Mutational analysis of an antibody Fv designed against a plasmid stabilization protein

The target is a plasmid stabilization protein from the Microgenomates group: MAYKIAYHRRVDKFFAHATQKERERIIKHIETIAQNPFTSYTNLSVLTGTLNGFRLRVGNIRVVYELDTKNQIIYVAKINHRGSIYTR

The starting design is an antibody Fv: VH: EVQLVESGGGLVQPGGSLRLSCAASGFTISDYYMHWVRQAPGKGLEWVASIDTTPLDTYYADSVKGRFTISADTSKNTAYLQMNSLRAEDTAVYYCAREGDDDDDEPDDALAYWGQGTLVTVSS VL: DIQMTQSPSSLSASVGDRVTITCRASQSVYKWLAWYQQKPGKAPKLLIYSASTLQSGVPSRFSGSRSGTDFTLTISSLQPEDFATYYCQQFFSNPTTFGQGTKVEIK

Predicted complex (target, then binder):
Amino acid sequence: MAYKIAYHRRVDKFFAHATQKERERIIKHIETIAQNPFTSYTNLSVLTGTLNGFRLRVGNIRVVYELDTKNQIIYVAKINHRGSIYTR
Amino acid sequence: EVQLVESGGGLVQPGGSLRLSCAASGFTISDYYMHWVRQAPGKGLEWVASIDTTPLDTYYADSVKGRFTISADTSKNTAYLQMNSLRAEDTAVYYCAREGDDDDDEPDDALAYWGQGTLVTVSS
Amino acid sequence: DIQMTQSPSSLSASVGDRVTITCRASQSVYKWLAWYQQKPGKAPKLLIYSASTLQSGVPSRFSGSRSGTDFTLTISSLQPEDFATYYCQQFFSNPTTFGQGTKVEIK
């Protein structure tokens, strides 16, 4: 069951300043997850200290998102380069 | 130790111009979204504009687009609101505020730090 | 733009009362909502961020919750210093809009 994707304003800012190739690569990964959000992916890990938070790796970029399982929405919360987003 | 001090408010005639300043200390403004929020006498809070300088990203309320310009001078650690073509409905206390950042163990997606405001009165 | 609708516009309550204020978003903002307290002549003060997380230094009688697009600020036992105007603000999309406010007055 495909989840809808919603992007936080800081993610929209990241996309506005990213190259087209970088933007398309990130979106493709997120869309793949949205098709099967509970499938295991090698570049995906659970965000420690959250119930529905996840970290996705796309090259040197880290994407943090959260699942709203009740409404079937993926909220993409942050995108930073490696070393700019840390989780505990 | 985070402080925001607004200045530049005053009495101005309709159609006039005024520039507000928000002097920041205890942090570097290029690292955060800075906001202007206004409150007309007896009314609620209205978001006016925001800026982040790295990279440059500005947003405006529809009520001020084309008339107001938010900017920052990182060498002076100061944000500005240039207000042109002022109208009576722009009369308000103008607050400067800063978003937090969870990388600093501060609340993100909230305005945790506020100045005390500067009054702008647009009247004949 | 996302509109934030607060209710009620004002309420009267006595010290010790449980007070509930609601804020409804016109579309989903997920958990990215803040609550502020403002007393006359003062700048707003952050109470709650991320819908339910209490800001440092805010008394535990304040709490926040989310159900879909409906957000609730609760004061479990109203104190004399809690008579103020309360605002919500969404941070999901620009412009980061405020609700119109709720004034809590002494009954």
């Amino acid at each position: 069951m495909a989840y809808k994707i919603a992007y936080h304003r800081r993610v929209d800012k990241f996309f506005a300043h990213a190259t087209q190739k970088e933007r398309e690569r990130i979106i493709k990964h997120i869309e793949t997850i949205a098709q099967n959000p509970f499938t295991s992916y090698t570049n995906l890990s659970v965000l420690t200290g959250t119930l529905n938070g996840f970290r996705l790796r796309v090259g040197n970029i880290r994407v943090v998102y959260e699942l709203d399982t009740k409404n079937q929405i993926i909220y993409v919360a942050k995108i930073n380069h490696r070393g700019s987003i840390y989780t505990r | 130790e985070v402080q925001l001090v607004e200045s530049g408010g005053g009495l101005v005639q309709p159609g006039g111009s005024l520039r507000l300043s928000c002097a920041a200390s205890g942090f570097t403004i290029s690292d955060y979204y800075m906001h202007w929020v206004r409150q007309a006498p007896g009314k609620g809070l209205e978001w006016v504009a925001s800026i982040d300088t790295t990279p440059l990203d500005t947003y405006y309320a529809d009520s001020v687009k084309g008339r107001f310009t938010i900017s920052a001078d990182t060498s002076k650690n100061t944000a500005y609101l240039q207000m042109n073509s002022l109208r009576a409905e722009d009369t308000a206390v103008y607050y400067c505020a800063r978003e937090g950042d969870d990388d600093d163990d501060e609340p993100d997606d909230a305005l945790a730090y506020w100045g005390q405001g500067t009054l702008v009165t647009v009247s004949s | 733009d996302i509109q934030m609708t607060q209710s009620p516009s004002s309420l009267s309550a006595s010290v010790g009362d449980r007070v509930t204020i609601t804020c409804r978003a016109s579309q989903s903002v997920y958990k990215w909502l803040a609550w502020y307290q403002q007393k006359p002549g003062k700048a707003p003060k952050l109470l709650i961020y991320s819908a339910s997380t209490l800001q440092s230094g805010v008394p535990s009688r304040f709490s926040g919750s989310r159900s879909g697009t409906d957000f609730t600020l609760t004061i479990s036992s109203l104190q004399p210093e809690d008579f103020a105007t309360y605002y919500c603000q969404q941070f999901f999309s620009n412009p980061t809009t405020f609700g119109q406010g709720t004034k809590v007055e002494i009954k």

Binder residues carry the prefix H: (heavy chain) or L: (light chain) and are numbered sequentially along each chain; residues without a prefix belong to the target. All structures and effects on binding come from computation rather than measurement.

The site is largely basic, with Arg9, Arg10, Lys13 and His17 on a helical stretch and Arg55, Arg62 and Lys78 on strands. In the starting design, heavy-chain carboxylates pair with Arg9, Arg10, Lys13 and Lys78, while light-chain aromatics cover His8, Tyr75 and the acidic pair Glu66 and Asp68. Each candidate is built on and compared with the reference, the best design so far, which is initially the starting design.

(1) With H:Pro107Asp/H:Asp108Tyr/L:Phe92Leu/L:Ser93Thr, predicted binding is weaker. In CDR-H3, H:Asp107 takes over the salt bridge to Lys78 from H:Asp102, and H:Tyr108 gives up the bridge to Arg10. In CDR-L3, L:Leu92 retains His8 but loses Ala6, Tyr7 and Tyr75, while L:Thr93 remains peripheral. The pose also shifts, and no single mutation can be blamed.

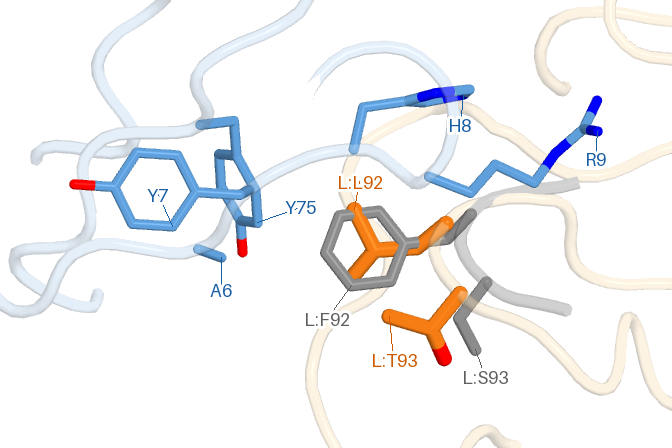
L:Phe92Leu/L:Ser93Thr is shown near Ala6, Tyr7, His8, Arg9 and Tyr75, with old side chains gray, new ones orange and target residues blue. Only one of the repeated predictions is pictured each time, with dashes for its possible hydrogen bonds; a bond that most other predictions lack is treated as absent in the text.

(2) H:Tyr33Gly/H:Pro55Asn/L:Ser28Leu/L:Thr96Glu makes the modelled interaction much weaker. In the reference, H:Tyr33 and H:Pro55 lie against Lys13, L:Ser28 hydrogen-bonds to Tyr75, and L:Thr96 meets Arg9. The candidate cannot be placed reliably, so its contacts are unknown. Losing an aromatic ring, a rigid proline and the serine hydroxyl together may disturb several parts of the interface.

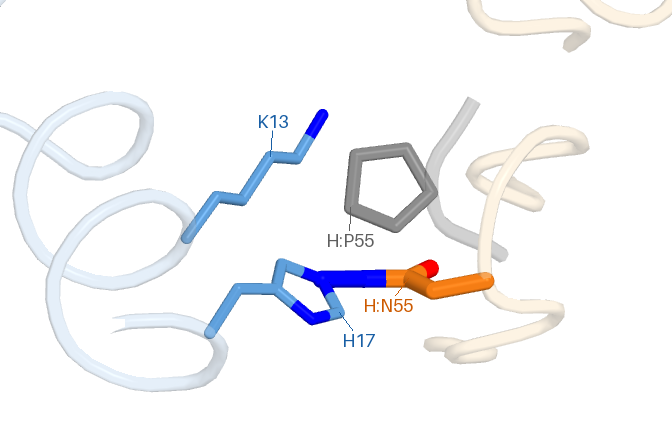
H:Pro55Asn is shown with Lys13 and His17.

(3) The single mutation L:Tyr30Trp gives stronger predicted binding. This CDR-L1 residue keeps its hydrogen bond to Glu66 and its packing against Glu66, Asp68 and Tyr75, and now also reaches Leu67. The indole probably suits this strand because it offers more surface while still donating a hydrogen bond. Elsewhere, H:Glu99 and H:Asp102 gain salt bridges to Arg10, and H:Asp105 meets Leu47. This candidate becomes the reference.

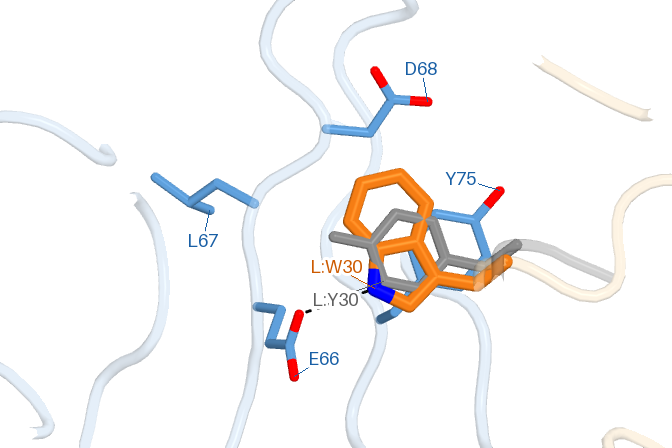
L:Tyr30Trp is shown with Glu66, Leu67, Asp68 and Tyr75.

(4) H:Asp101Glu leaves predicted binding essentially unchanged. Neither acid makes a persistent contact with the target from this CDR-H3 position, so a longer side chain of the same charge appears to matter little. The mutation is not retained.

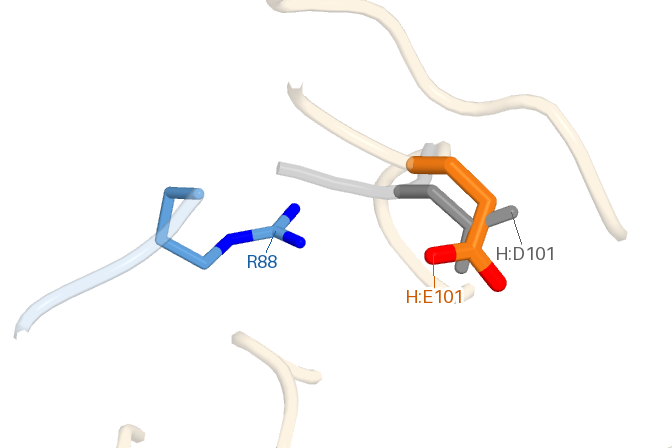
H:Asp101Glu is shown with Arg88.

(5) The modelled interaction gets weaker with H:Tyr33Phe/H:Glu106Ser/L:Trp30Tyr/L:Phe91Met. The restored L:Tyr30 keeps the Glu66 hydrogen bond but loses Leu67 and Asp68. The other changes look benign: H:Phe33 rests against Arg10 and Lys13, H:Ser106 removes a negative charge near Glu66, and L:Met91 preserves the backbone hydrogen bonds to His8 and Arg9. Given candidate 3, the loss of tryptophan is a likely contributor. The reference stands.

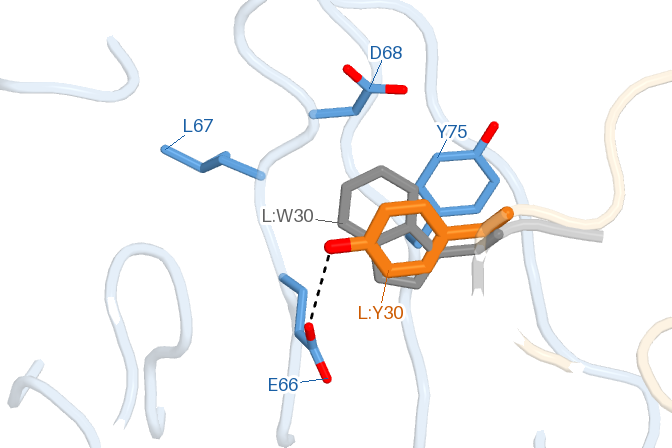
L:Trp30Tyr is shown beside Glu66, Leu67, Asp68 and Tyr75.

(6) With L:Phe92Leu alone, predicted binding is much weaker. The main-chain hydrogen bond to Arg9 survives, but the packing against Tyr7, His8 and Tyr75 disappears. The neighbours loosen too, as L:Phe91 loses its hydrogen bond to Arg9 and L:Asn94 its contact with that residue. Leucine is hydrophobic but apparently lacks the reach and flat face needed among these target rings, and L:Phe92 stays.

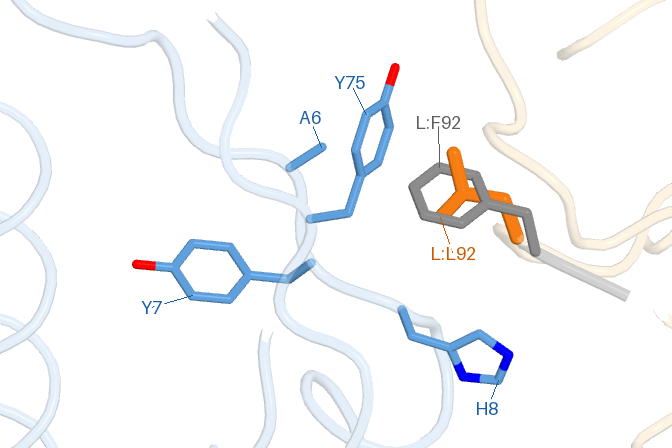
L:Phe92Leu is shown with Ala6, Tyr7, His8 and Tyr75.

(7) For H:Tyr59Trp/H:Asp101Glu/H:Asp104Glu/H:Pro107Thr, the modelled interaction gets stronger. In CDR-H2, H:Trp59 reaches Lys13, which the tyrosine does not steadily contact, and nearby H:Asp57 gains a salt bridge to Lys13 and a hydrogen bond to His17. H:Glu104 keeps the bridge to Arg62 and adds a backbone hydrogen bond to Asn80. H:Thr107 trades the proline's contacts with His8 and Ala77 for packing against Arg10 and a hydrogen bond to Lys78, while H:Glu101 remains unengaged. Closer engagement of the basic residues may explain the gain, though no mutation is isolated as its cause. All four enter the reference.

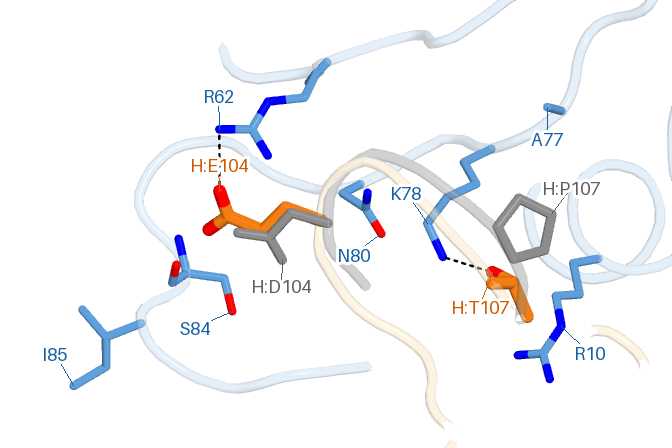
H:Asp104Glu/H:Pro107Thr is shown with target residues including Arg10, Arg62, Ala77, Lys78 and Asn80.

(8) Predicted binding is far weaker for H:Leu56Ile/H:Asp102Arg/L:Ser28Lys/L:Phe91Ile. No dependable pose emerges, so any explanation rests on the reference. There, H:Asp102 bridges Arg10 and Lys78, which would probably repel an arginine, and L:Ser28 supplies a hydrogen bond to Tyr75 that lysine may not reproduce. The effects of the two isoleucines cannot be separated from these, and the candidate is dropped.

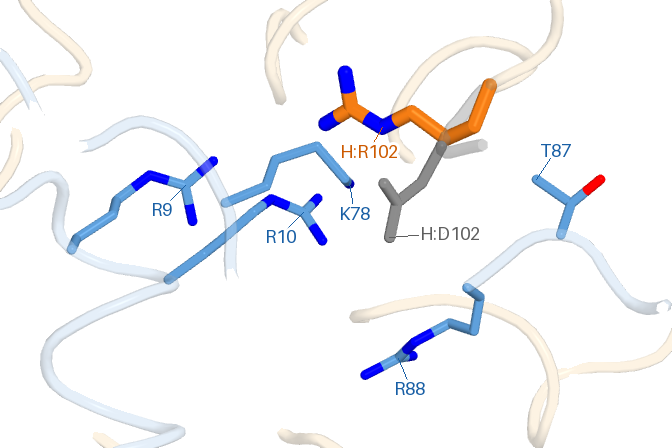
H:Asp102Arg is overlaid on the reference pose, with Arg9, Arg10, Lys78, Thr87 and Arg88.

(9) H:Glu106Ser/H:Asp108Tyr makes predicted binding stronger. Where H:Glu106 only grazes Lys78, H:Ser106 forms a backbone hydrogen bond to it, and H:Tyr108 brushes Arg10 from a previously unengaged position. H:Thr107 now leans on Lys78 instead of hydrogen-bonding to it, and H:Asp109 loses its bridge to Arg10, so the contacts explain the gain only partly. Removing two carboxylates may ease repulsion within this very acidic loop. Both mutations, seen earlier in weaker combinations, join the reference.

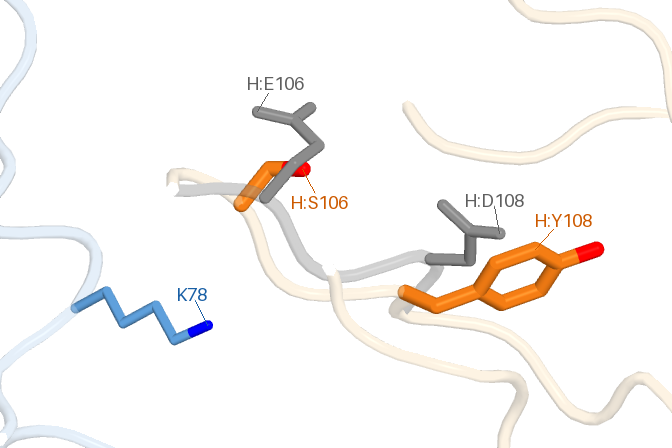
H:Glu106Ser/H:Asp108Tyr is shown with Lys78.

(10) After L:Asn94Gln, the modelled interaction is about the same. Both amides lie against Arg9 from CDR-L3, and the extra methylene brings no new contact. The reference keeps asparagine.

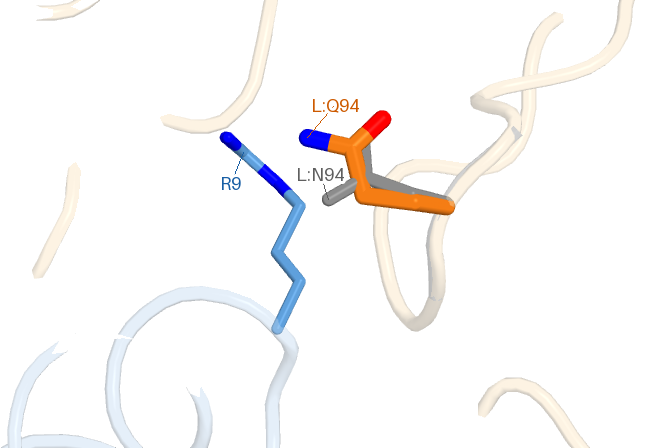
L:Asn94Gln is shown beside Arg9.

(11) H:Leu56Gln/L:Ser28Trp/L:Phe91Trp/L:Phe92Glu yields much weaker predicted binding. The complex is too uncertain for contacts to be assigned. Glutamate replaces the ring that covers Ala6, Tyr7, His8 and Tyr75, a plausible cost in light of candidate 6, and the two tryptophans may crowd the same region. None of the mutations is kept.

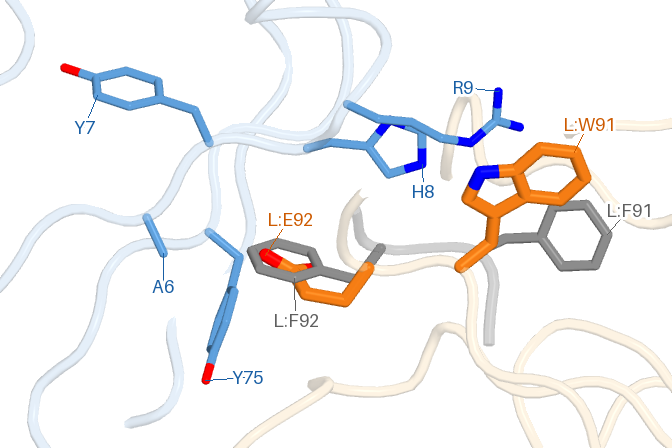
L:Phe91Trp/L:Phe92Glu is overlaid on the reference pose, with Ala6, Tyr7, His8, Arg9 and Tyr75.

(12) With L:Trp30Tyr/L:Phe92Leu, the modelled interaction gets weaker. L:Tyr30 loses Leu67 and Asp68, and L:Leu92 retains only its main-chain bond to Arg9. The drop is smaller than for L:Phe92Leu alone in candidate 6, perhaps because the reference differs or because L:Arg66 gains a salt bridge to Asp68. The reference is unchanged.

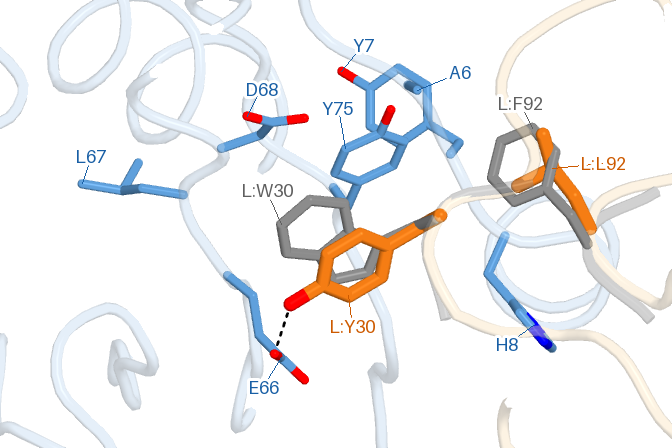
L:Trp30Tyr/L:Phe92Leu is shown with Ala6, Tyr7, His8, Glu66, Leu67, Asp68 and Tyr75.

(13) For H:Ser30Gly/H:Pro55Ser/H:Asp57Tyr/L:Phe92Leu, predicted binding is far weaker. H:Ser55 still touches His17 but loses the proline's hold on Lys13. H:Tyr57 lies against Ala16 and His17, without the aspartate's salt bridge or hydrogen bond, and H:Gly30 gives up only a marginal contact with Arg88. L:Leu92 again loses the ring's packing, so the share due to CDR-H2 is uncertain. The candidate is set aside.

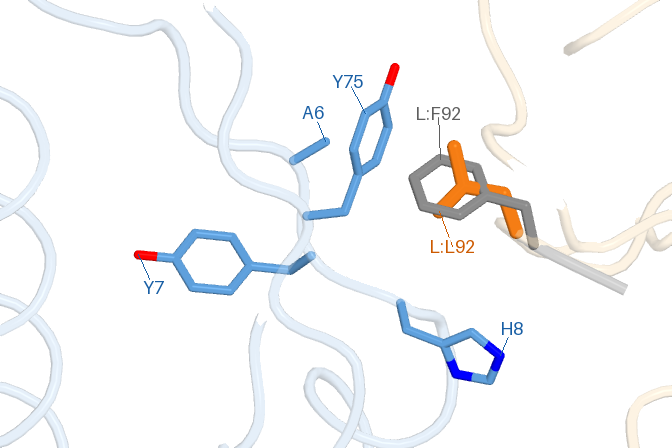
L:Phe92Leu is shown near Ala6, Tyr7, His8 and Tyr75.

(14) The modelled interaction gets much weaker with H:Asp57Leu/L:Phe92Trp/L:Ser93Ile/L:Thr96Val. H:Leu57 touches Lys13 but cannot make the aspartate's polar bonds to Lys13 and His17. L:Trp92 keeps the phenylalanine's contacts, L:Ile93 stays peripheral and L:Val96 rests on Arg9. However, L:Trp32 loses Tyr75, possibly displaced by the larger ring, while H:Pro55 loses its hydrogen bond to Lys13 and H:Asp52 its bridge to Arg88. The cost may therefore come from both chains, and the reference stands.

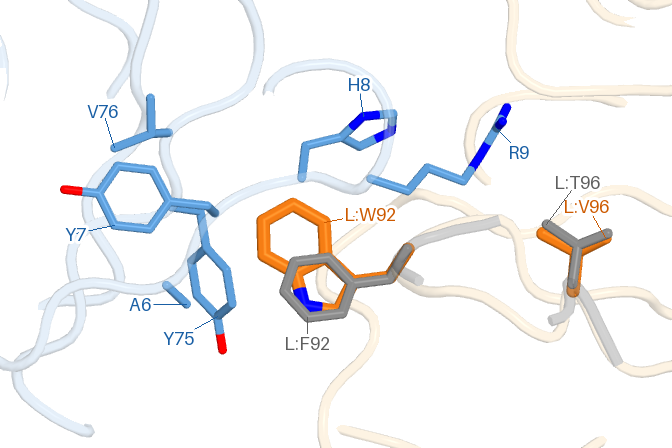
L:Phe92Trp/L:Thr96Val is shown with Ala6, Tyr7, His8, Arg9, Tyr75 and Val76.

(15) H:Asp57Leu/H:Glu104Ala makes predicted binding weaker. H:Leu57 again forfeits the polar bonds to Lys13 and His17, and the H:Pro55 hydrogen bond goes with them. H:Ala104 loses the salt bridge to Arg62 and the packing against Arg62 and Tyr86. Each mutation removes a carboxylate paired with a basic residue, which probably explains the result, though their shares are unresolved. Neither is retained.

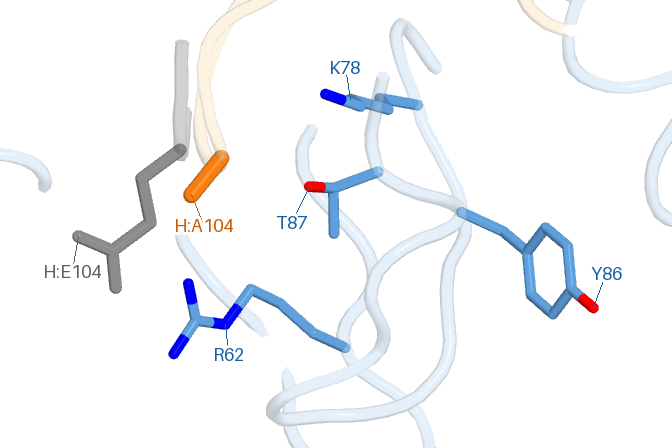
H:Glu104Ala is shown with Arg62, Lys78, Tyr86 and Thr87.

(16) H:Ser30Asp has no appreciable effect on the modelled interaction. At this CDR-H1 position both side chains only skim Arg88, and the added charge forms no salt bridge. The reference keeps serine.

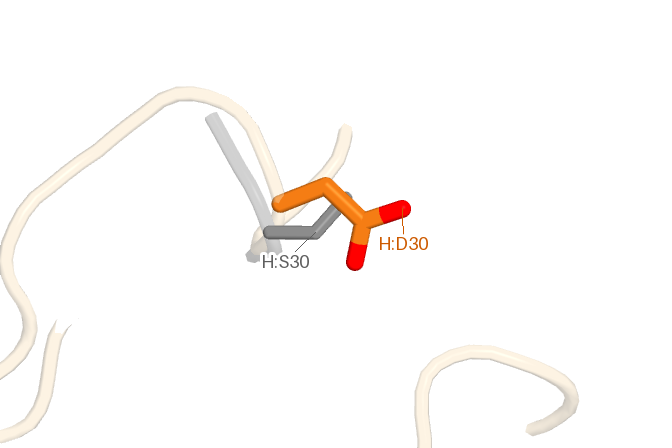
H:Ser30Asp is shown with no target residue close enough to be drawn.

The best design overall is candidate 9, whose predicted binding is much stronger than that of the starting design and whose interface is modelled with confidence. It carries H:Tyr59Trp/H:Asp101Glu/H:Asp104Glu/H:Glu106Ser/H:Pro107Thr/H:Asp108Tyr/L:Tyr30Trp.

Its sequence is: VH: EVQLVESGGGLVQPGGSLRLSCAASGFTISDYYMHWVRQAPGKGLEWVASIDTTPLDTWYADSVKGRFTISADTSKNTAYLQMNSLRAEDTAVYYCAREGEDDEDSTYDALAYWGQGTLVTVSS VL: DIQMTQSPSSLSASVGDRVTITCRASQSVWKWLAWYQQKPGKAPKLLIYSASTLQSGVPSRFSGSRSGTDFTLTISSLQPEDFATYYCQQFFSNPTTFGQGTKVEIK

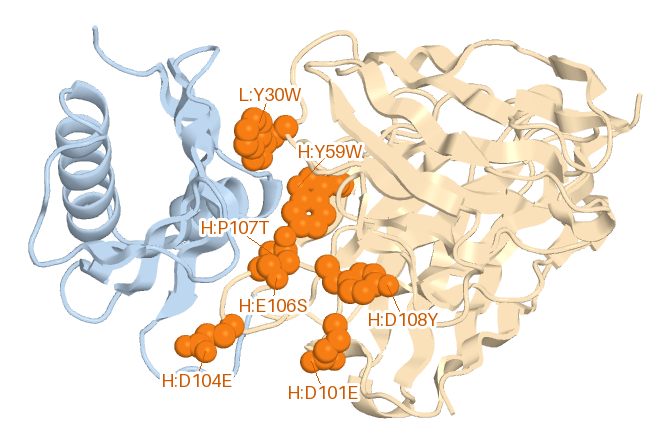
The final complex is shown with the target pale blue, the binder pale orange and side chains that differ from the start as orange spheres.

On the light chain, the predictions favor aromatic side chains around His8 and Tyr75. The clearest evidence, from single mutations, supports L:Phe92 over leucine against Tyr7, His8 and Tyr75, and L:Trp30 over tyrosine along Glu66 to Asp68. L:Trp32 adds packing, L:Ser28 hydrogen-bonds to Tyr75, L:Lys31 pairs with Glu66, and the CDR-L3 backbone holds His8 and Arg9.

On the heavy chain, they favor carboxylates with a definite basic partner: H:Asp52 and H:Asp57 at Lys13; H:Glu99, H:Asp102 and H:Asp109 around Arg9 and Arg10; and H:Glu104 and H:Asp105 at Arg62. H:Pro55 and H:Trp59 give Lys13 a nonpolar surface, while the small polar H:Ser106 and H:Thr107 fit beside Lys78. These preferences rest on modelled contacts and grouped mutations, so they are less certain.

Negative charge without a partner appears to add little. The predictions argue most directly against leucine in place of L:Phe92. More tentatively, they disfavor a charged or bulkier residue there, large replacements for L:Ser28, the loss of H:Pro55, and neutralizing or reversing the paired heavy-chain acids.